Designing a nanobody against a Cryptosporidium TPR repeat protein

How does a binder cover exposed hydrocarbon without stranding the polar groups beside it? That is the problem posed by this TPR repeat protein from Cryptosporidium, whose helical surface mixes leucines and isoleucines with amides and lysines. Every effect on binding described here is a calculation on a modelled structure, and none has been measured.

The target sequence is: MPDKDKEIKVLKMQLDSNLSIAYLKLQDYPNAIHYANKALEYESNNLKALHHKCIALFELSEYKQCVECADIALKVEPNNVVFKKVRYNALLKQKQYISKSKKIVSCTI

The starting nanobody is: QVQLQESGGGLVQAGGSLRLSCAASGRTSGINVMAWFRQTPGKEREFVAAIALILGETLYADSVKGRLTISRGNAKNTVSLQMNVLKPDDTAVYYCAAMSLSGPDDAVYWGQGTQVTVSS

In silico complex, binder last:
């Protein structure tokens, strides 16, 4: 009985993770994040779901959240080069975004 | 590579039923989920239903619960979508998808789509 409940939970997590990947391939980043988060409700340290979420957040220019997402994954695997790269690129974009925003505000005032 | 062949689309009056089928062929050994998505002109492709092939666990979009049923077909790596009480809003191209979660590869394969048209 308990083993069957664990199997169903894993299958539901796998379905949500597959939907996240499918929406990433469709470039529907809000839905990719939604289903990645549903998978993370089952297993908060799931590196595949965290990676899908990082990709989608980066493409939505949500760089702060992308860094936070990558940091969760790096607590699990500190030497994971994929998450190190994503984190670095998101921090770089965050710096560029802040610099752009200061220029735009300066020009309009 | 994986090839997907949809069938069963067509024209039906509102309140009617259709049954879509999809068969996966090729290198299918890693496929563990099959799903249906749909797309109307000018809109994003949206999830409809999915099934885990080994144990038969299903997931549905809220918009289709109770009307559409995904099931495994008679042949290996075949799924169907039974569509009941069809509405004009169900008019779309329906795409079959096959997915793998196992291993390091995130693979999603799409069919060419089958048109479903629901007339009022």
């Amino acid at each position: 009985m308990p083993d069957k409940d664990k199997e169903i939970k894993v299958l539901k997590m796998q379905l949500d993770s597959n939907l996240s990947i499918a929406y990433l391939k469709l470039q529907d980043y809000p839905n990719a994040i939604h289903y990645a988060n549903k998978a993370l409700e089952y297993e908060s340290n799931n590196l595949k779901a965290l990676h899908h979420k990082c990709i989608a957040l980066f493409e939505l220019s949500e760089y702060k959240q992308c860094v936070e997402c990558a940091d969760i994954a790096l607590k699990v695997e500190p030497n994971n080069v994929v998450f190190k790269k994503v984190r670095y690129n998101a921090l770089l974009k965050q710096k560029q975004y802040i610099s752009k925003s200061k220029k735009i505000v300066s020009c309009t005032i | 590579q994986v090839q997907l062949q949809e069938s069963g689309g067509g024209l039906v009056q509102a309140g009617g039923s259709l049954r879509l089928s999809c068969a996966a062929s090729g290198r299918t050994s890693g496929i563990n989920v099959m799903a249906w998505f749909r797309q109307t002109p000018g809109k994003e492709r949206e999830f409809v239903a999915a099934i885990a092939l080994i144990l038969g666990e299903t997931l549905y979009a809220d918009s289709v619960k109770g009307r559409l049923t995904i099931s495994r077909g008679n042949a290996k790596n075949t799924v169907s979508l039974q569509m009941n009480v069809l509405k004009p809003d169900d008019t779309a191209v329906y795409y079959c998808a096959a997915m793998s979660l196992s291993g390091p590869d995130d693979a999603v394969y799409w069919g060419q789509g089958t048109q479903v048209t629901v007339s009022s």

Numbering runs sequentially along each chain, without an antibody scheme. Replacements are always in the binder, and each variant is compared with the template, the best design so far.

At the outset, binder framework residues F37, R45, F47 and W110 cover target L19, A22, Y23 and L26. CDR2 lies over target L11, K12 and L15, V33 in CDR1 meets target L15 and N18, and CDR3 reaches toward target I21, K48 and H52.

The first variant combines A52Y and T58Y in CDR2, and predicted binding is reduced. Both original residues only graze target L15, with A52 also near target L11. The variant has no reliable pose, so a lack of room for the rings is only a possibility.

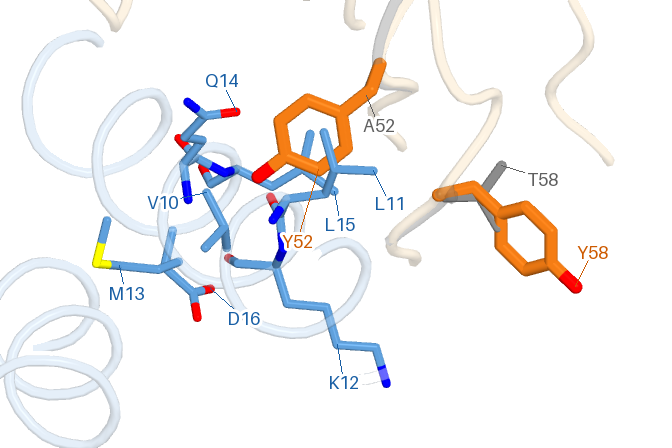
A52Y and T58Y overlaid on the earlier pose near target L11 and L15, with old side chains gray, new ones orange and target residues blue. Throughout, dashed lines are the polar contacts of just the one model drawn; the text follows the consensus of the predictions, so the two can differ.

G103D with V108E, both in CDR3, is predicted to be deleterious. In the template, the G103 backbone hydrogen-bonds to target K48, and V108 rests against target I21, A22 and K25. No dependable pose emerges. Burying a carboxylate on that largely nonpolar patch could be costly, though the replacements are not separated.

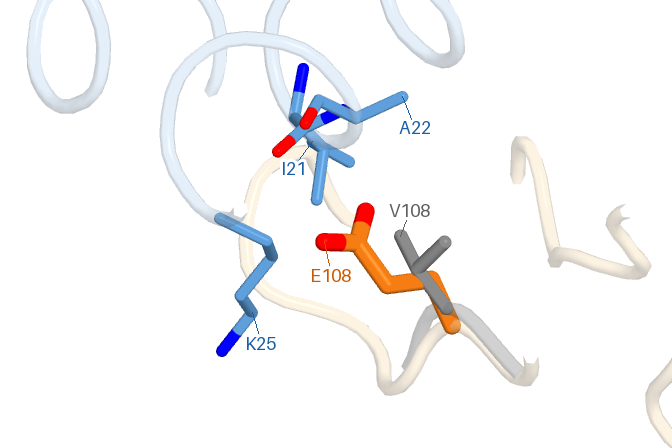
V108E overlaid on the earlier pose beside target I21, A22 and K25.

With T58E and G103Y, predicted binding is essentially unchanged. Position 58 stays at the margin of target L15, while Y103 trades the backbone hydrogen bond for packing against target K48. That bond appears replaceable.

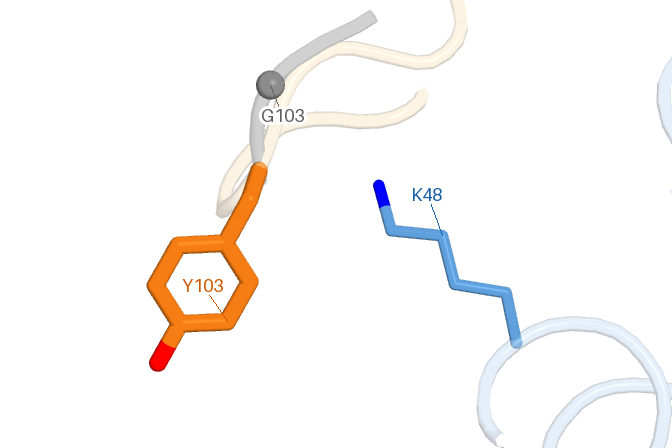
G103Y beside target K48.

A52S alone is predicted to be beneficial and becomes the template. Serine, like alanine, only brushes target L11 and L15, but nearby binder L55 gains contact with target E7. The small hydroxyl may subtly adjust CDR2, since its own contacts do not explain the gain.

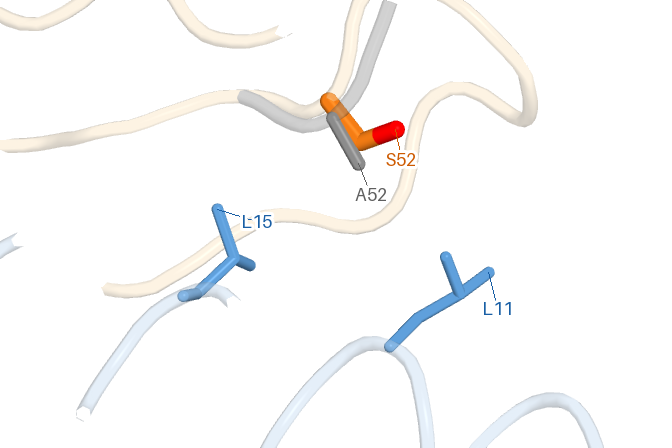
A52S near target L11 and L15.

Next come V33N in CDR1 and L101V in CDR3. Predicted binding is improved, and both are kept. N33 preserves valine's packing on target L15 and adds a hydrogen bond to target N18, a natural pairing of amides. Position 101 shifts from target N18 to Q14. In CDR2, I54 and E57 gain target L11 and I8 respectively, while contacts with target K12 and L15 loosen. The credit cannot be divided between the replacements.

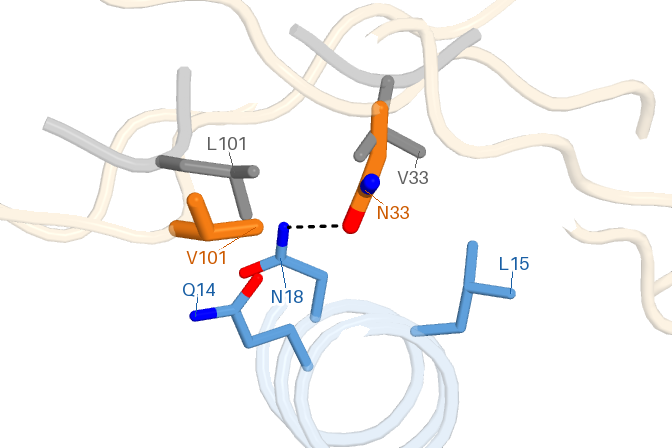
V33N and L101V with target Q14, L15 and N18.

The reversion N33V, together with S102D in CDR3, reduces predicted binding. Valine touches target L15 and N18 but cannot make the side-chain hydrogen bond, and position 102 remains peripheral to target K48. Binder E57 gains a salt bridge with target K12, while I54 loses target L11. The missing amide is a plausible cause.

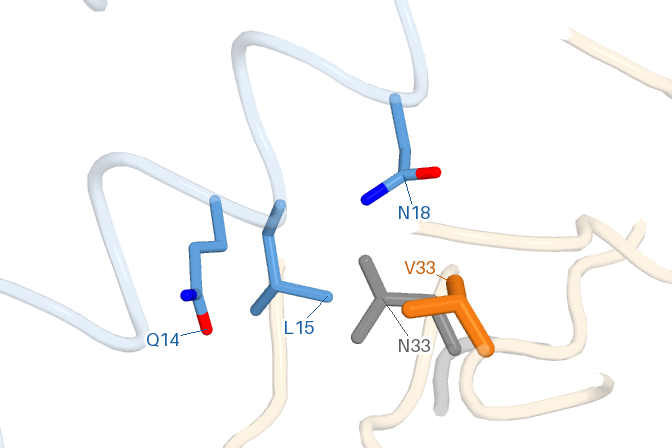
N33V with target Q14, L15 and N18.

L59I in CDR2 with S102P is predicted to be neutral. Isoleucine packs against target L15 and L19, which leucine only skims, and proline takes over target Q14 from binder V101. Closer packing brings no net gain here.

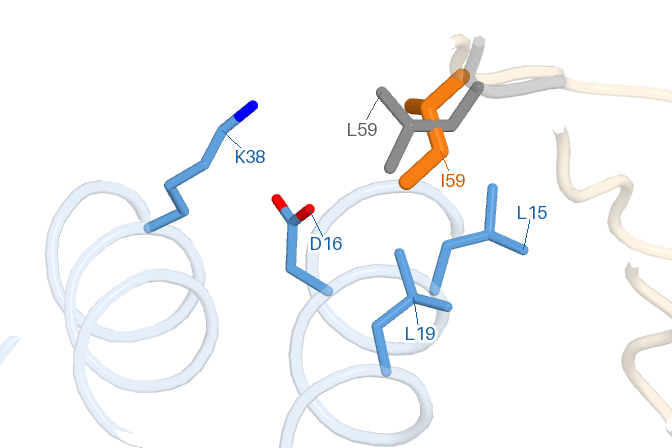
L59I among target L15, D16, L19 and K38.

For N33F with E57W in CDR2, predicted binding is sharply reduced. The pair removes the amide that bonds to target N18 and puts a large ring where glutamate lies along target I8 and L11. Crowding is conceivable, but there is no trustworthy pose to confirm it.

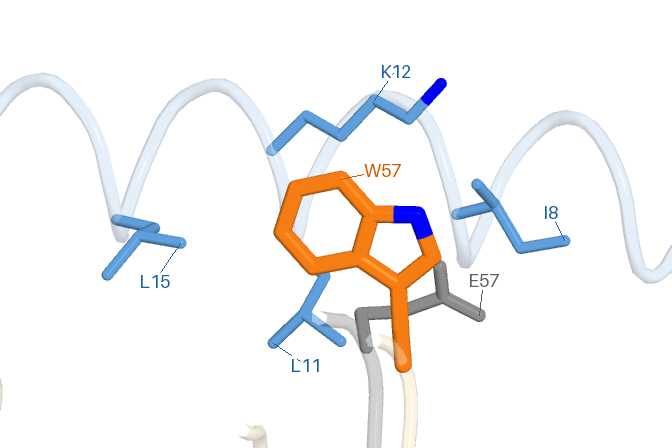
E57W with target I8, L11, K12 and L15.

L59F with S100D in CDR3 is predicted to be deleterious. The ring reaches target L11, K12 and L15, but position 100 loses its backbone hydrogen bond to target N18. Despite some new contacts elsewhere, binder N33 loses target L15, and F37 loses target A22 and L26. The ring may gain its contacts at its neighbors' expense.

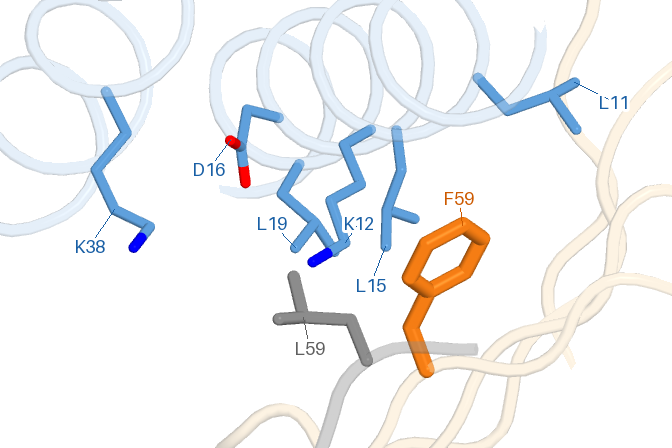
L59F with target L11, K12, L15 and L19.

Predicted binding is greatly reduced by L59Q with D106I in CDR3. In the template, D106 packs on target I21, forms a salt bridge with K48 and hydrogen-bonds to H52 and, through its backbone, to K25. Isoleucine cannot supply those side-chain bonds, and glutamine brings polarity near the target leucines. Either could matter, and no pose is credible.

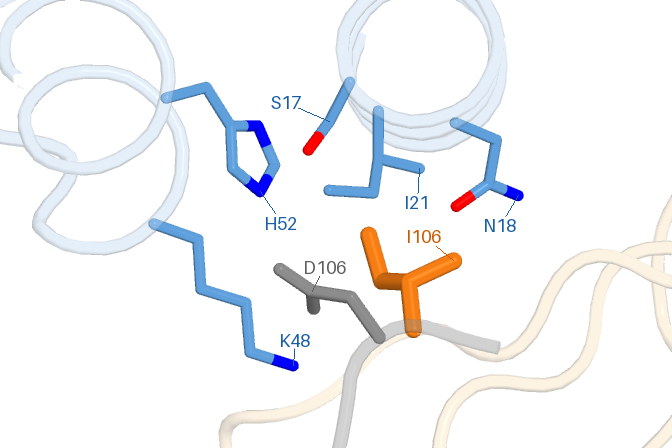
D106I with target I21, K48 and H52.

N33W with E57W is predicted to be strongly deleterious. Again the amide facing target N18 goes, bulk arrives beside target I8 and L11, and the pose is uncertain. Because E57W has a ring at position 33 as its partner both times, neither position can be blamed alone.

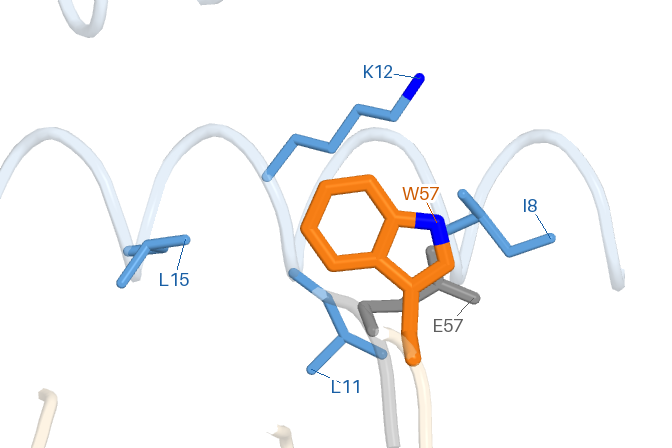
E57W beside target I8, L11, K12 and L15.

L59V on its own greatly reduces predicted binding. Leucine lightly touches target L15, D16, L19 and K38, whereas valine packs only on L15. The contacts hardly account for so large a loss, although the tolerance of isoleucine suggests that side-chain length matters.

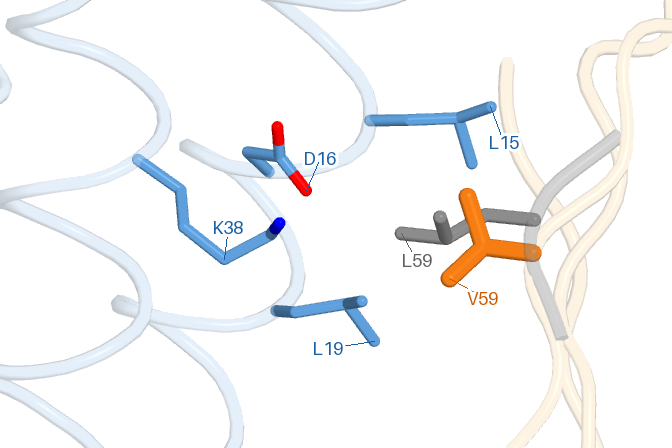
L59V with target L15, D16, L19 and K38.

I54M in CDR2 with V101A leaves predicted binding about unchanged. Packing on target L11 and Q14 is given up, while the A101 backbone hydrogen-bonds to target K48 and binder N32 bonds to target N18. The gains may offset the losses.

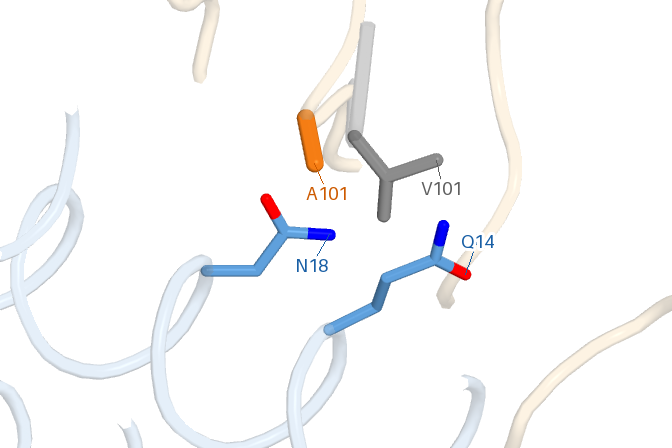
V101A near target Q14 and N18.

The CDR2 pair I51Y and T58V is predicted to be highly deleterious. Both original residues have only slight contact with target L15, and the variant cannot be placed with confidence. Position 51 usually points into a nanobody's core, so tyrosine might distort the loop.

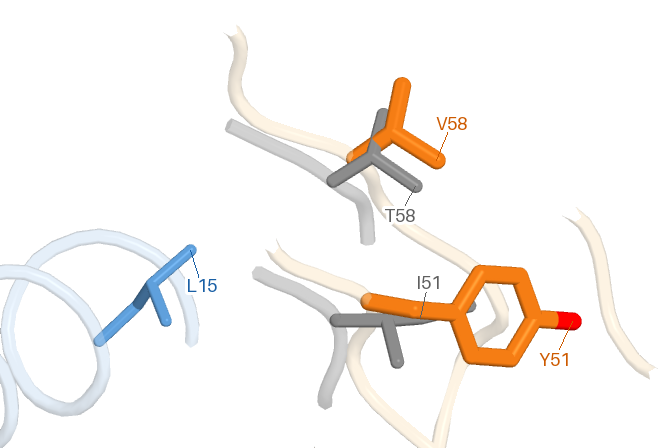
I51Y and T58V near target L15.

With E57I and S102D, predicted binding is improved, giving a new template. Isoleucine keeps the contacts with target I8 and L11 and adds packing on K12, whose long stem is hydrocarbon. D102 still only skirts target K48. The better nonpolar match at 57 is the likelier explanation, though it is not isolated.

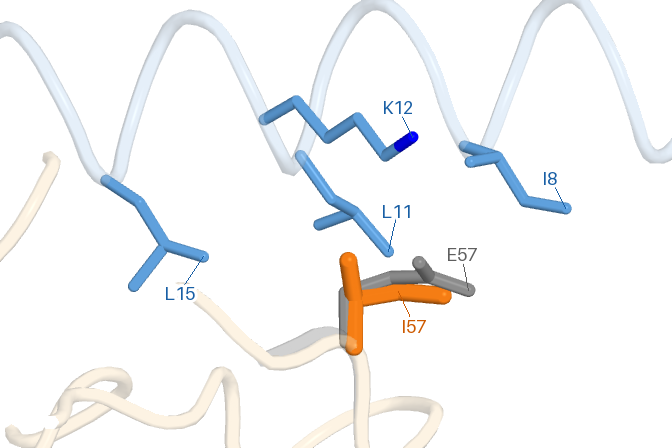
E57I with target I8, L11, K12 and L15.

N33V with S52L is predicted to be strongly deleterious. The hydrogen bond to target N18 disappears, and leucine packs on target L15 and L19 where serine made little contact, but the binder now adopts a different pose. As with tyrosine, a larger residue at 52 may not fit the original arrangement.

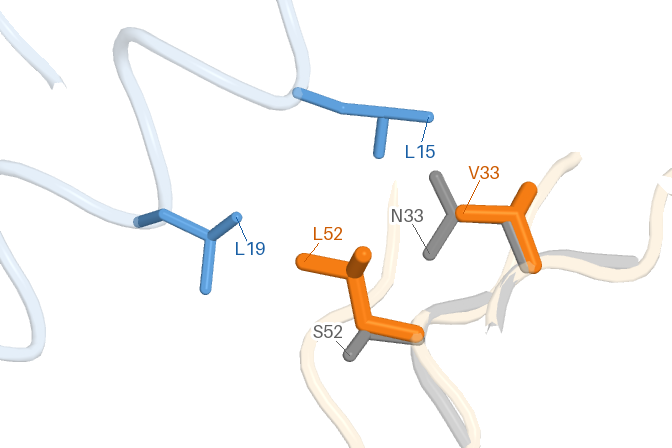
N33V and S52L near target L15 and L19, with the old binder overlaid on the new pose.

T58I with D106H reduces predicted binding. Position 58 loses its faint contact with target L15. Histidine packs on target I21 and K48 but makes neither the salt bridge nor the hydrogen bond to target H52, which probably matters more.

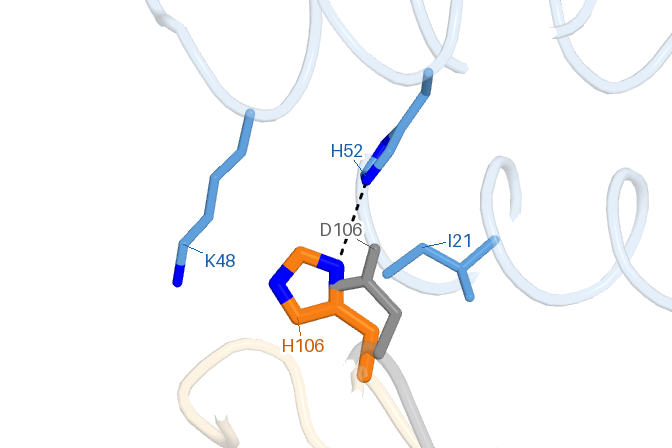
D106H with target I21, K48 and H52.

G103D with D106E is predicted to be beneficial, and both enter the template. The longer glutamate keeps target I21 and the hydrogen bond to H52, and now packs on H52 too. Both the salt bridge and the position 103 hydrogen bond to target K48 are lost, as is binder V108's contact with target A22. The fit to H52 may outweigh these losses, or the added charge may suit the lysine-rich surroundings. Keeping D103 also casts suspicion on V108E in the earlier pair.

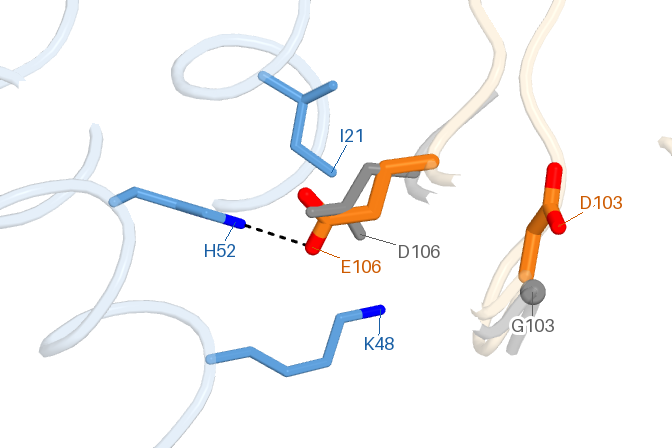
G103D and D106E with target I21, K48 and H52.

The single replacement E106K sharply reduces predicted binding. Lysine holds neither target I21 nor H52, and binder I54 loses target L11, although V108 regains A22. A positive charge near target K48 is probably repelled, which supports the preference for an acid here.

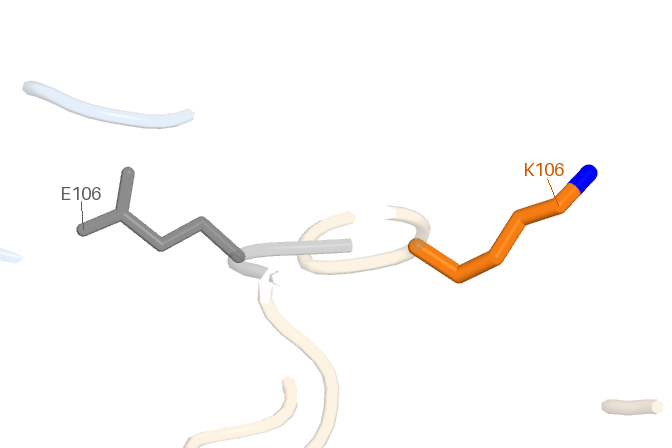
E106K with the old binder overlaid on the new pose, where no target residue is close enough to be drawn.

The best design carries V33N, A52S, E57I, L101V, S102D, G103D and D106E. Its predicted binding is greatly improved over the start, and its interface is modelled with confidence.

The final sequence is: QVQLQESGGGLVQAGGSLRLSCAASGRTSGINNMAWFRQTPGKEREFVAAISLILGITLYADSVKGRLTISRGNAKNTVSLQMNVLKPDDTAVYYCAAMSVDDPDEAVYWGQGTQVTVSS

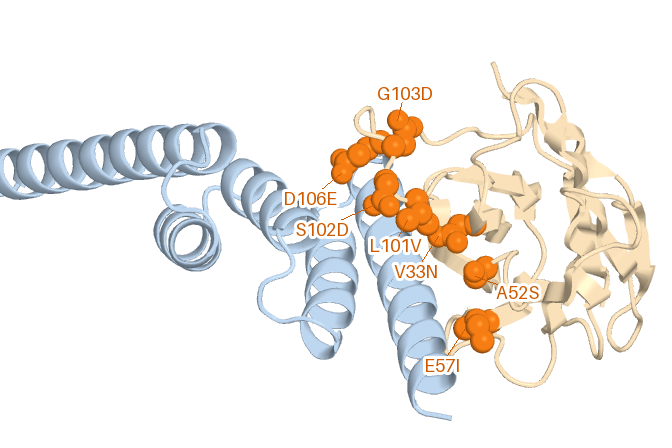
The final complex, with the target pale blue, the binder pale orange and side chains that differ from the start as orange spheres.

The predictions favor nonpolar cover along the target's helical face. Binder I54, L55 and I57 cover target E7, I8, L11 and K12, and V108 meets target I21. Framework F37, R45, F47 and W110 hold the patch from target L19 to L26, although they are never varied. Position 52 does best as a small serine, and position 59 suits leucine or isoleucine.

Two polar sites complete the interface. Target N18 pairs with an amide at binder position 33 and the backbone of S100, with M99 packed alongside. Target H52 favors an acid at binder position 106, with glutamate in the best design. The predictions argue against valine at 59 and lysine at 106 and, less directly, against losing the acid at 106, bulk at 51 or 52, charge at 108, and paired aromatic rings at 33 and 57.